# Substitutions in a minibinder against isocitrate lyase

The binder covered a surface of isocitrate lyase from Alphaproteobacteria where β-strands rich in leucine and methionine lie beside a helix bearing charged and polar side chains. The starting design, a helical protein of 72 residues, met this surface mainly through its third helix.

Target sequence: MIGLPDGVRVYLAAGRTDLRRGIDGLAAQIQTVLCQDPFSGHLFVFRGRSSHTIKVLMYDTTGFLLMQKRLTEGKFIWPSPADGIVTISRAQMSLLVDGLDWRAAKTKPIAKPLFIV

Starting binder: SPRRLTKARRKRVFKEMREFFKKNPKHRKFFEDNEDKFKEFIENLPEDVSPTEAQILMLLEFNRLAREAAAQ

All structures were computed, as was each verdict of stronger, weaker or unchanged binding; nothing was measured. Each variant was made from and compared with the baseline, the best design up to that point.

## 1. Asn44Ser

Asn44Ser was predicted to leave binding about the same and was not kept. Neither side chain at this site in binder helix 2 made steady contact with the target.

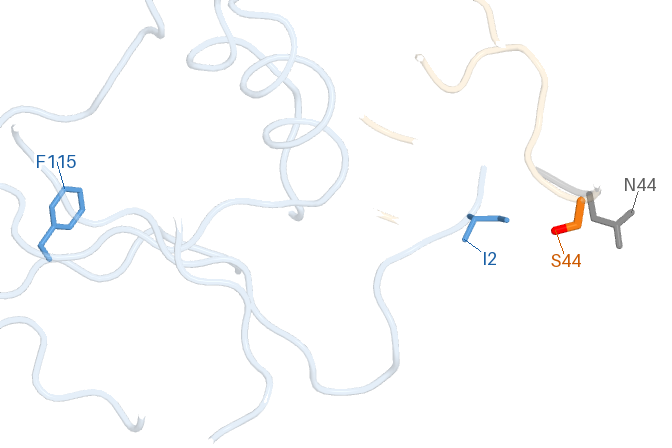
Asn44Ser with target Ile2 and Phe115, showing the old side chain in gray, the new in orange and target residues in blue. Dashes in these pictures mark polar contacts in a single prediction; only those that persist from model to model count as bonds in the text.

## 2. Leu60Phe

Predicted binding held steady with Leu60Phe, so leucine stayed. From helix 3, leucine touched target Pro5 and Leu43, whereas phenylalanine reached Leu4, Val8, Leu43 and Met58. This nonpolar patch apparently accommodated either size.

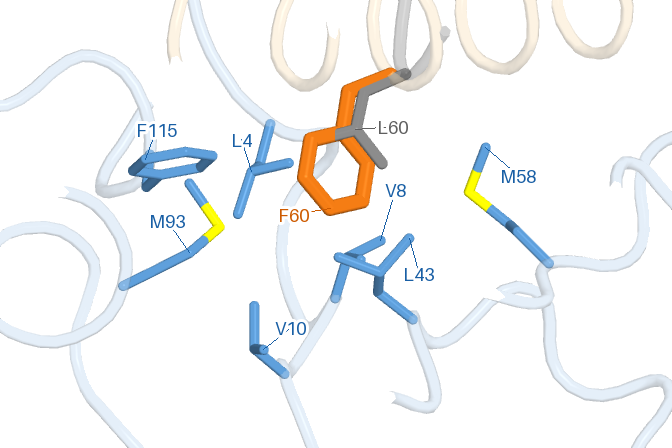
Leu60Phe with target Leu4, Val8, Leu43 and Met58.

## 3. Leu59Lys

Leu59Lys was predicted to impair binding severely. The helix 3 leucine had rested against target Met58, Leu65 and Met67, and the variant could not be placed reliably. Burying a charge among these hydrophobic side chains was probably too costly.

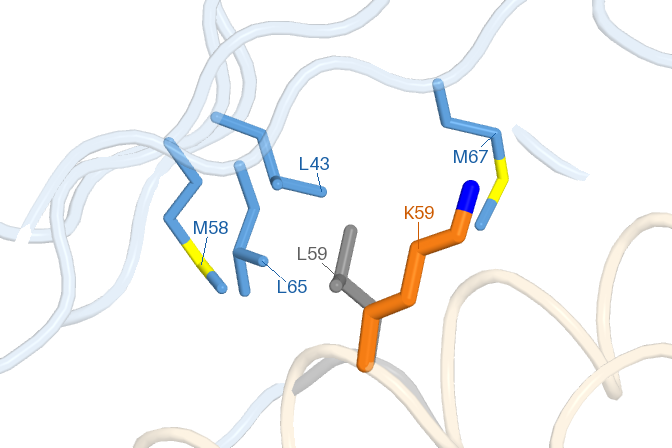
Leu59Lys laid onto the earlier pose, with target Met58, Leu65 and Met67.

## 4. Asn63Lys

Asn63Lys was predicted to improve binding and entered the baseline. Lysine kept the contacts that asparagine made from helix 3 with target Met58 and Asp60, and added a hydrogen bond to the backbone of target Gly41. Its longer reach plausibly outweighed two losses: the contact of binder Met17 with target Met67, and the hydrogen bond from binder His27 to target Asp60.

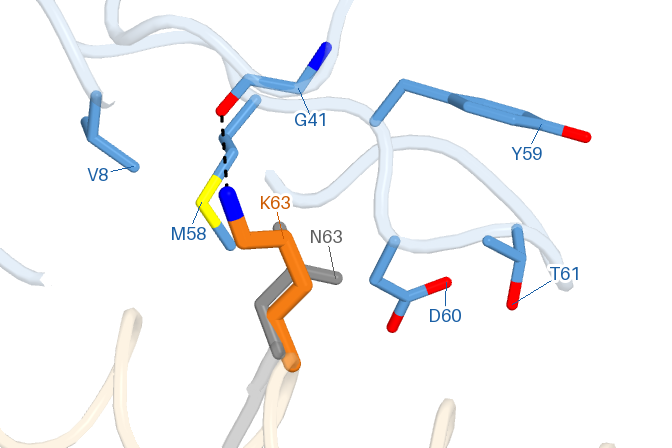
Asn63Lys with target Gly41, Met58 and Asp60.

## 5. Phe62Glu

A large improvement in binding was predicted for Phe62Glu, which was carried forward. The helix 3 phenylalanine had only grazed target Asp60 and Leu65. Glutamate lay against Asp60, a pairing of like charges that does not explain the gain. Elsewhere, both interactions lost in variant 4 returned, and binder Leu59 exchanged target Met67 for Met58, so the benefit may have been indirect.

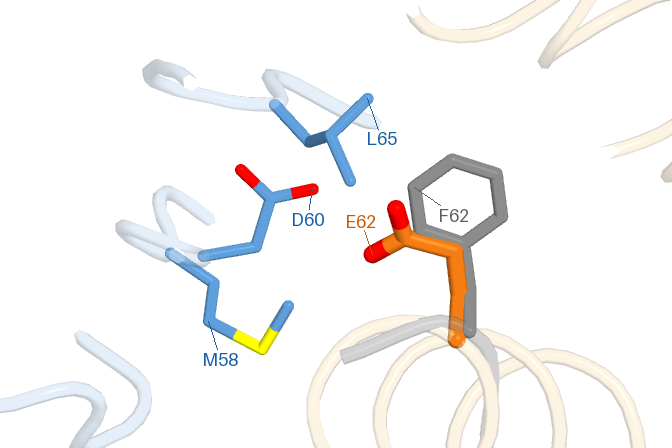
Phe62Glu with target Met58, Asp60 and Leu65.

## 6. Phe20Ile

Phe20Ile was predicted to impair binding. In helix 1, phenylalanine spanned target Leu65, Leu66 and Met67, while isoleucine reached only Met67. Binder Met17 also left target Met67, although binder His27 gained contacts. A β-branched side chain may have fitted this helical site poorly.

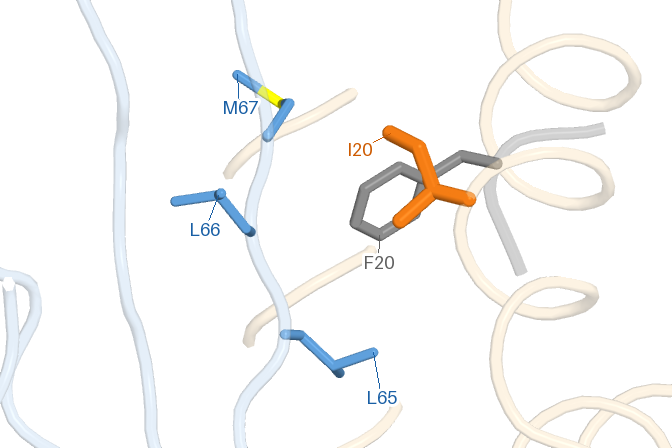
Phe20Ile with target Leu65, Leu66 and Met67.

## 7. Lys15Glu and Phe20Tyr

Together, Lys15Glu and Phe20Tyr were predicted to impair binding. Position 15 in helix 1 had no lasting target contact in either form. Tyrosine retained the ring's contacts and added a hydrogen bond to the backbone of target Leu66. These contacts do not account for the decline, and neither substitution was tested alone.

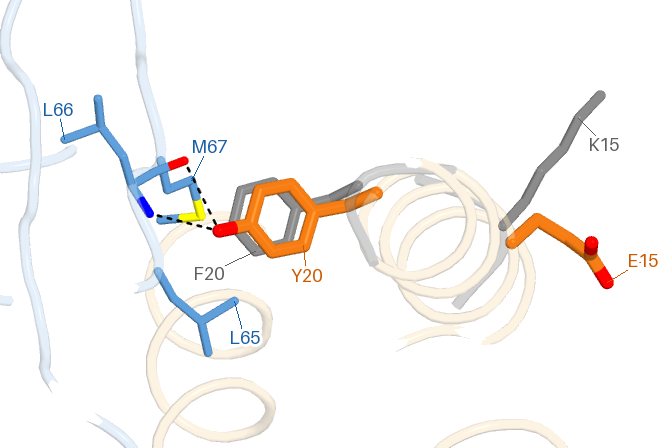
Phe20Tyr and Lys15Glu with target Leu65, Leu66 and Met67.

## 8. Glu53Asp

Glu53Asp was predicted to impair binding greatly. From helix 3, glutamate had formed a salt bridge with target Arg90 and a hydrogen bond with Ser94. No dependable complex emerged with aspartate, which carries the same charge but may have been too short to reach both partners.

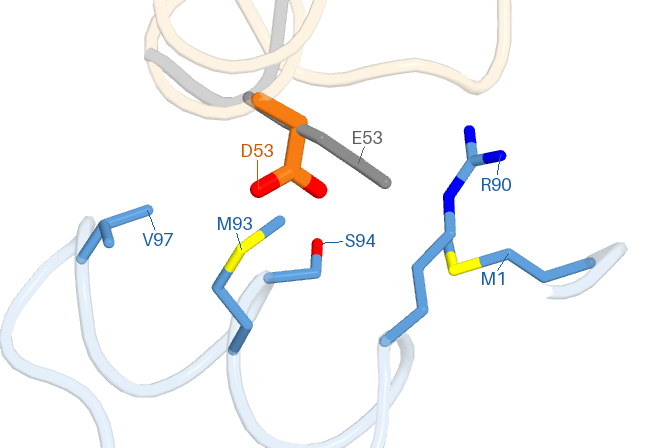
Glu53Asp laid onto the earlier pose, with target Arg90 and Ser94.

## 9. Phe20Leu and Lys63Arg

Combining Phe20Leu with Lys63Arg left predicted binding essentially unchanged, and the baseline stood. Arginine preserved the hydrogen bond to target Gly41. Leucine, like isoleucine, touched only target Met67, so lost ring contacts alone may not explain variant 6. Leucine may have suited the helix better, or arginine may have offset a loss.

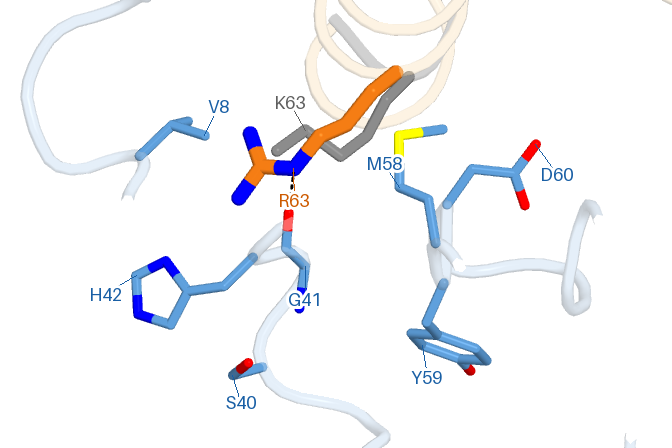
Lys63Arg with target Gly41, Met58 and Asp60.

## 10. Thr52Ser and Leu59Met

The pair Thr52Ser and Leu59Met was predicted to improve binding, and both joined the baseline. Serine, early in helix 3, kept the hydrogen bonds to target Lys69 and Asp98 and the contact with Val97. Methionine touched target Met67 as well as the Met58 and Leu65 that leucine had reached, while binder Ile56 shifted from target Met67 to Val56. The flexible methionine may have filled this patch better, but the two effects were not separated.

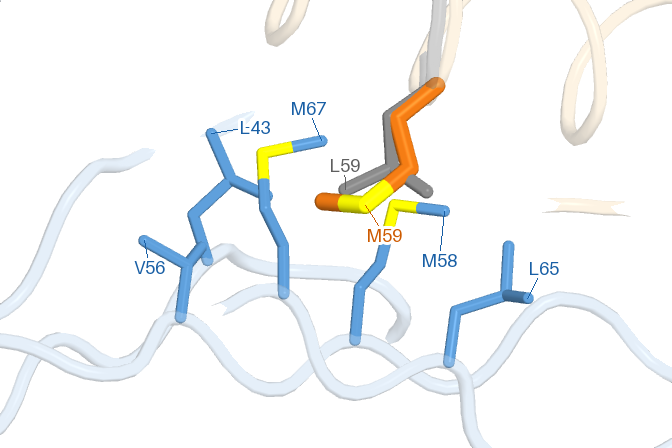
Leu59Met with target Val56, Met58, Leu65 and Met67.

## 11. Glu53Asp and Leu57Phe

Severely impaired binding was predicted for Glu53Asp with Leu57Phe. Both original helix 3 residues had contacted target Arg90, and the variant had no reliable placement. Glu53Asp had been damaging alone, so it could explain the result without any contribution from phenylalanine.

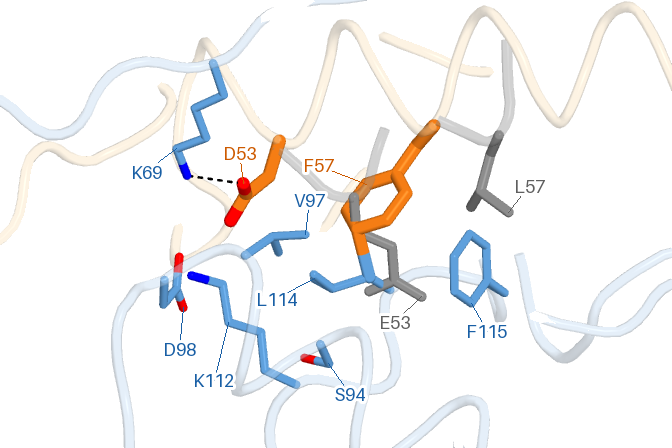
Glu53Asp and Leu57Phe with target Lys69, Ser94, Val97 and Asp98.

## 12. Phe21Ile and Ser52Gly

Phe21Ile with Ser52Gly was predicted to impair binding sharply. Binder Phe21 in helix 1 had touched target Leu65, and binder Ser52 had bonded to target Lys69 and Asp98. The variant's position was uncertain. Glycine lacks the hydroxyl and can loosen a helix, but either substitution could have been responsible.

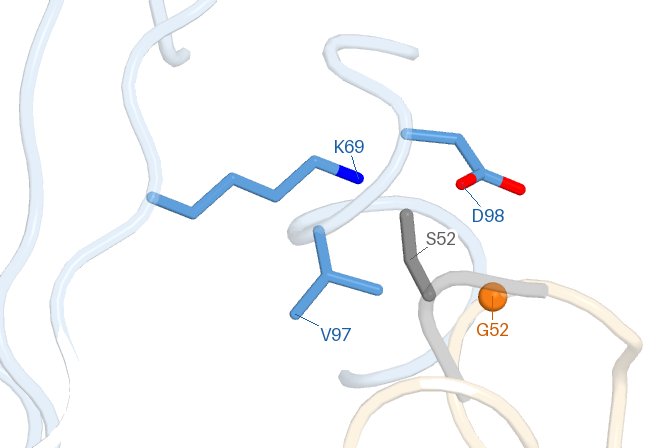
Ser52Gly with target Lys69, Val97 and Asp98.

## 13. Gln55Pro

Predicted binding was greatly impaired by Gln55Pro. Proline still touched target Met67, but binder Lys63 lost its bond to target Gly41, and binder Ile56 and Leu60 lost target Val56 and Val8, respectively. Lacking a backbone amide hydrogen, proline probably distorted helix 3.

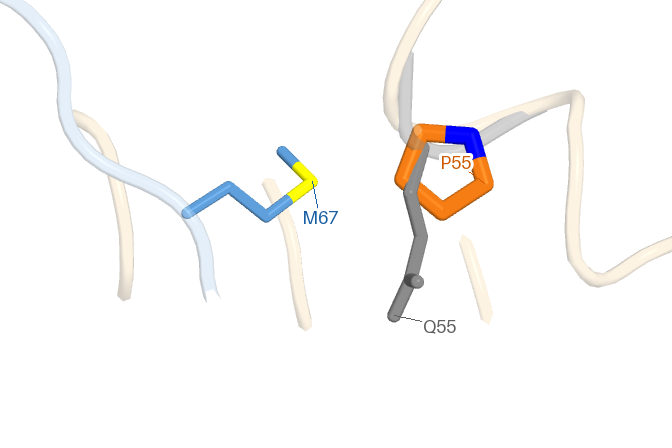
Gln55Pro with target Met67.

## 14. Arg3Leu

Arg3Leu was predicted to impair binding substantially. From the binder's N-terminal loop, arginine had formed a salt bridge with target Asp98, bonded to Ser94 and leaned on Leu100. Leucine made no persistent contact, suggesting that nonpolar bulk could not replace this charged anchor.

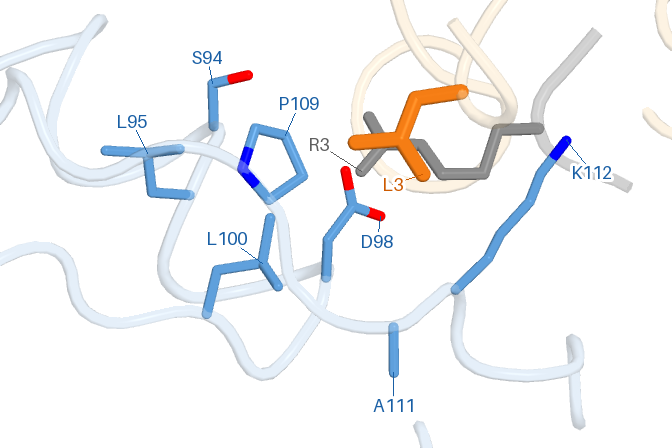
Arg3Leu with target Ser94, Asp98 and Leu100.

## 15. Arg64Leu

For Arg64Leu, the prediction was a large impairment of binding. Both side chains merely brushed target Asp6 from helix 3, so direct contacts explain little. Binder Leu57 lost target Arg90 and binder Lys63 lost its bond to target Gly41, possibly reflecting a shift of the helix.

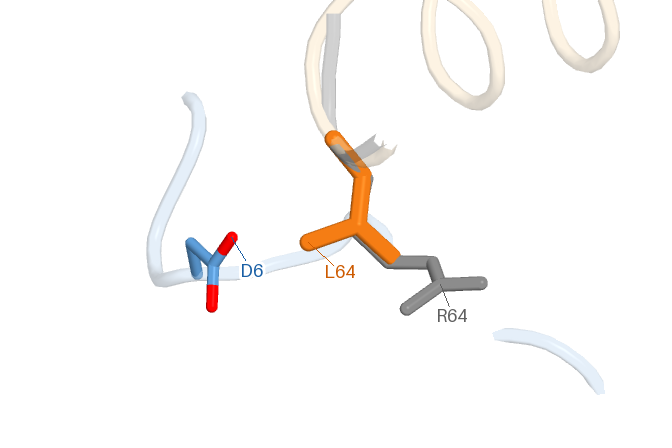
Arg64Leu with target Asp6.

## 16. Lys63Arg

On its own, Lys63Arg was predicted to preserve binding, and lysine was retained. Arginine kept the bond to target Gly41 and added a salt bridge with Asp6, to no evident benefit. Either long, basic side chain seemed adequate.

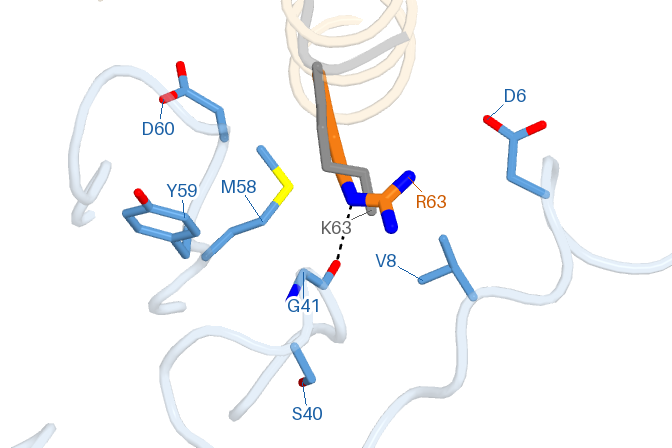
Lys63Arg with target Asp6, Gly41, Met58 and Asp60.

## 17. Asp48Leu and Glu53Ala

Asp48Leu and Glu53Ala were jointly predicted to impair binding severely. No trustworthy complex was obtained. Binder Asp48, in a loop, had made no steady target contact, whereas alanine removed the carboxylate that engaged target Arg90 and Ser94. Glu53Ala was thus the likelier cause, though it was not isolated.

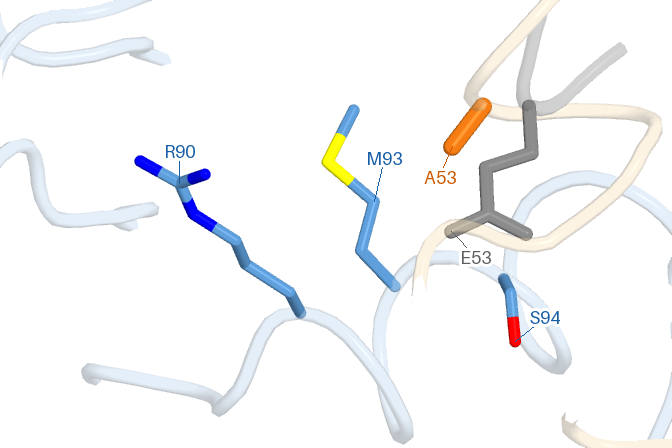
Glu53Ala with target Arg90, Met93 and Ser94.

## 18. Lys63Phe

Lys63Phe was predicted to impair binding heavily, leaving the binder's placement in doubt. Phenylalanine cannot donate a side-chain hydrogen bond to target Gly41, and its rigid ring probably suited the space beside target Asp60 poorly.

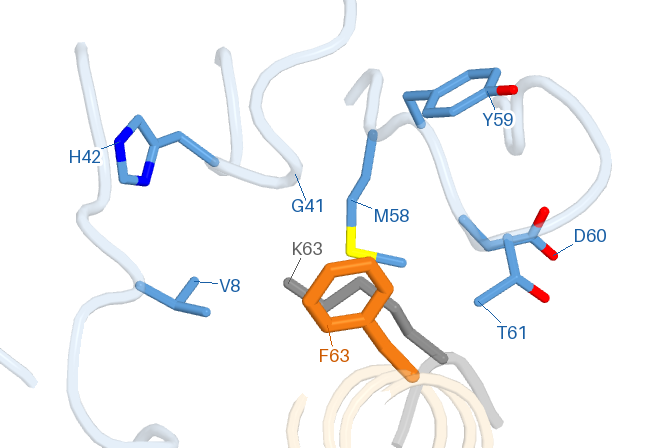
Lys63Phe with target Gly41, Met58 and Asp60.

## 19. Met59Arg

With Met59Arg, binding was predicted to be greatly impaired. The binder adopted a different pose, in which arginine met target Gln31, Asp37 and Phe39 instead of Met58, Leu65 and Met67. As with lysine, the hydrophobic patch apparently could not accept a charge.

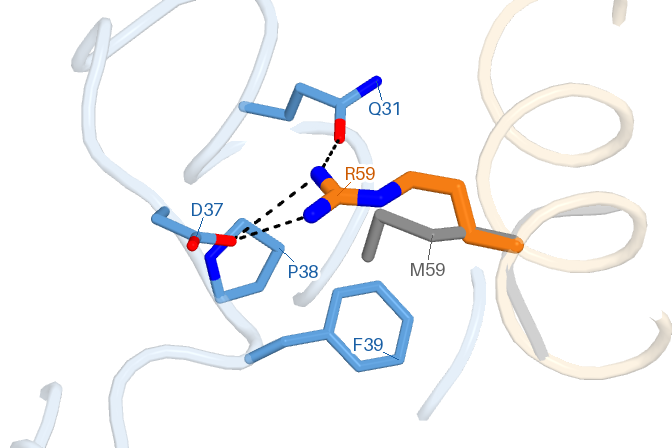
Met59Arg with the old binder laid onto the new pose, showing target Gln31, Asp37 and Phe39.

## Final design and target preferences

The best design was variant 10, carrying Thr52Ser, Leu59Met, Phe62Glu and Asn63Lys. It was predicted to bind far better than the starting design, and its interface was modelled with confidence.

Final binder: SPRRLTKARRKRVFKEMREFFKKNPKHRKFFEDNEDKFKEFIENLPEDVSPSEAQILMMLEEKRLAREAAAQ

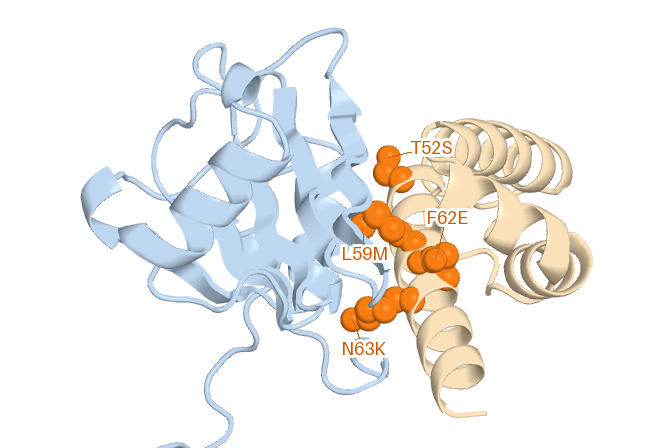
The final complex, with the target in pale blue, the binder in pale orange and side chains that differ from the start as orange spheres.

The predictions favored a hydrophobic center on binder helix 3: methionine or leucine at 59 against target Met58, Leu65 and Met67, supported by binder Ile56 and by leucine or phenylalanine at 60. In helix 1, phenylalanine, or possibly leucine, suited position 20.

Around this center, they favored polar side chains of sufficient reach: binder Arg3 for target Ser94 and Asp98, a hydroxyl at 52 for target Lys69 and Asp98, glutamate at 53 for target Arg90 and Ser94, and lysine or arginine at 63 for the backbone of target Gly41. Binder Glu62 and Arg64 were also preferred, for reasons their direct contacts left unclear. The predictions argued against a positive charge at 59, a shorter side chain at 53, nonpolar replacements at 3, 63 or 64, isoleucine at 20, and proline within helix 3.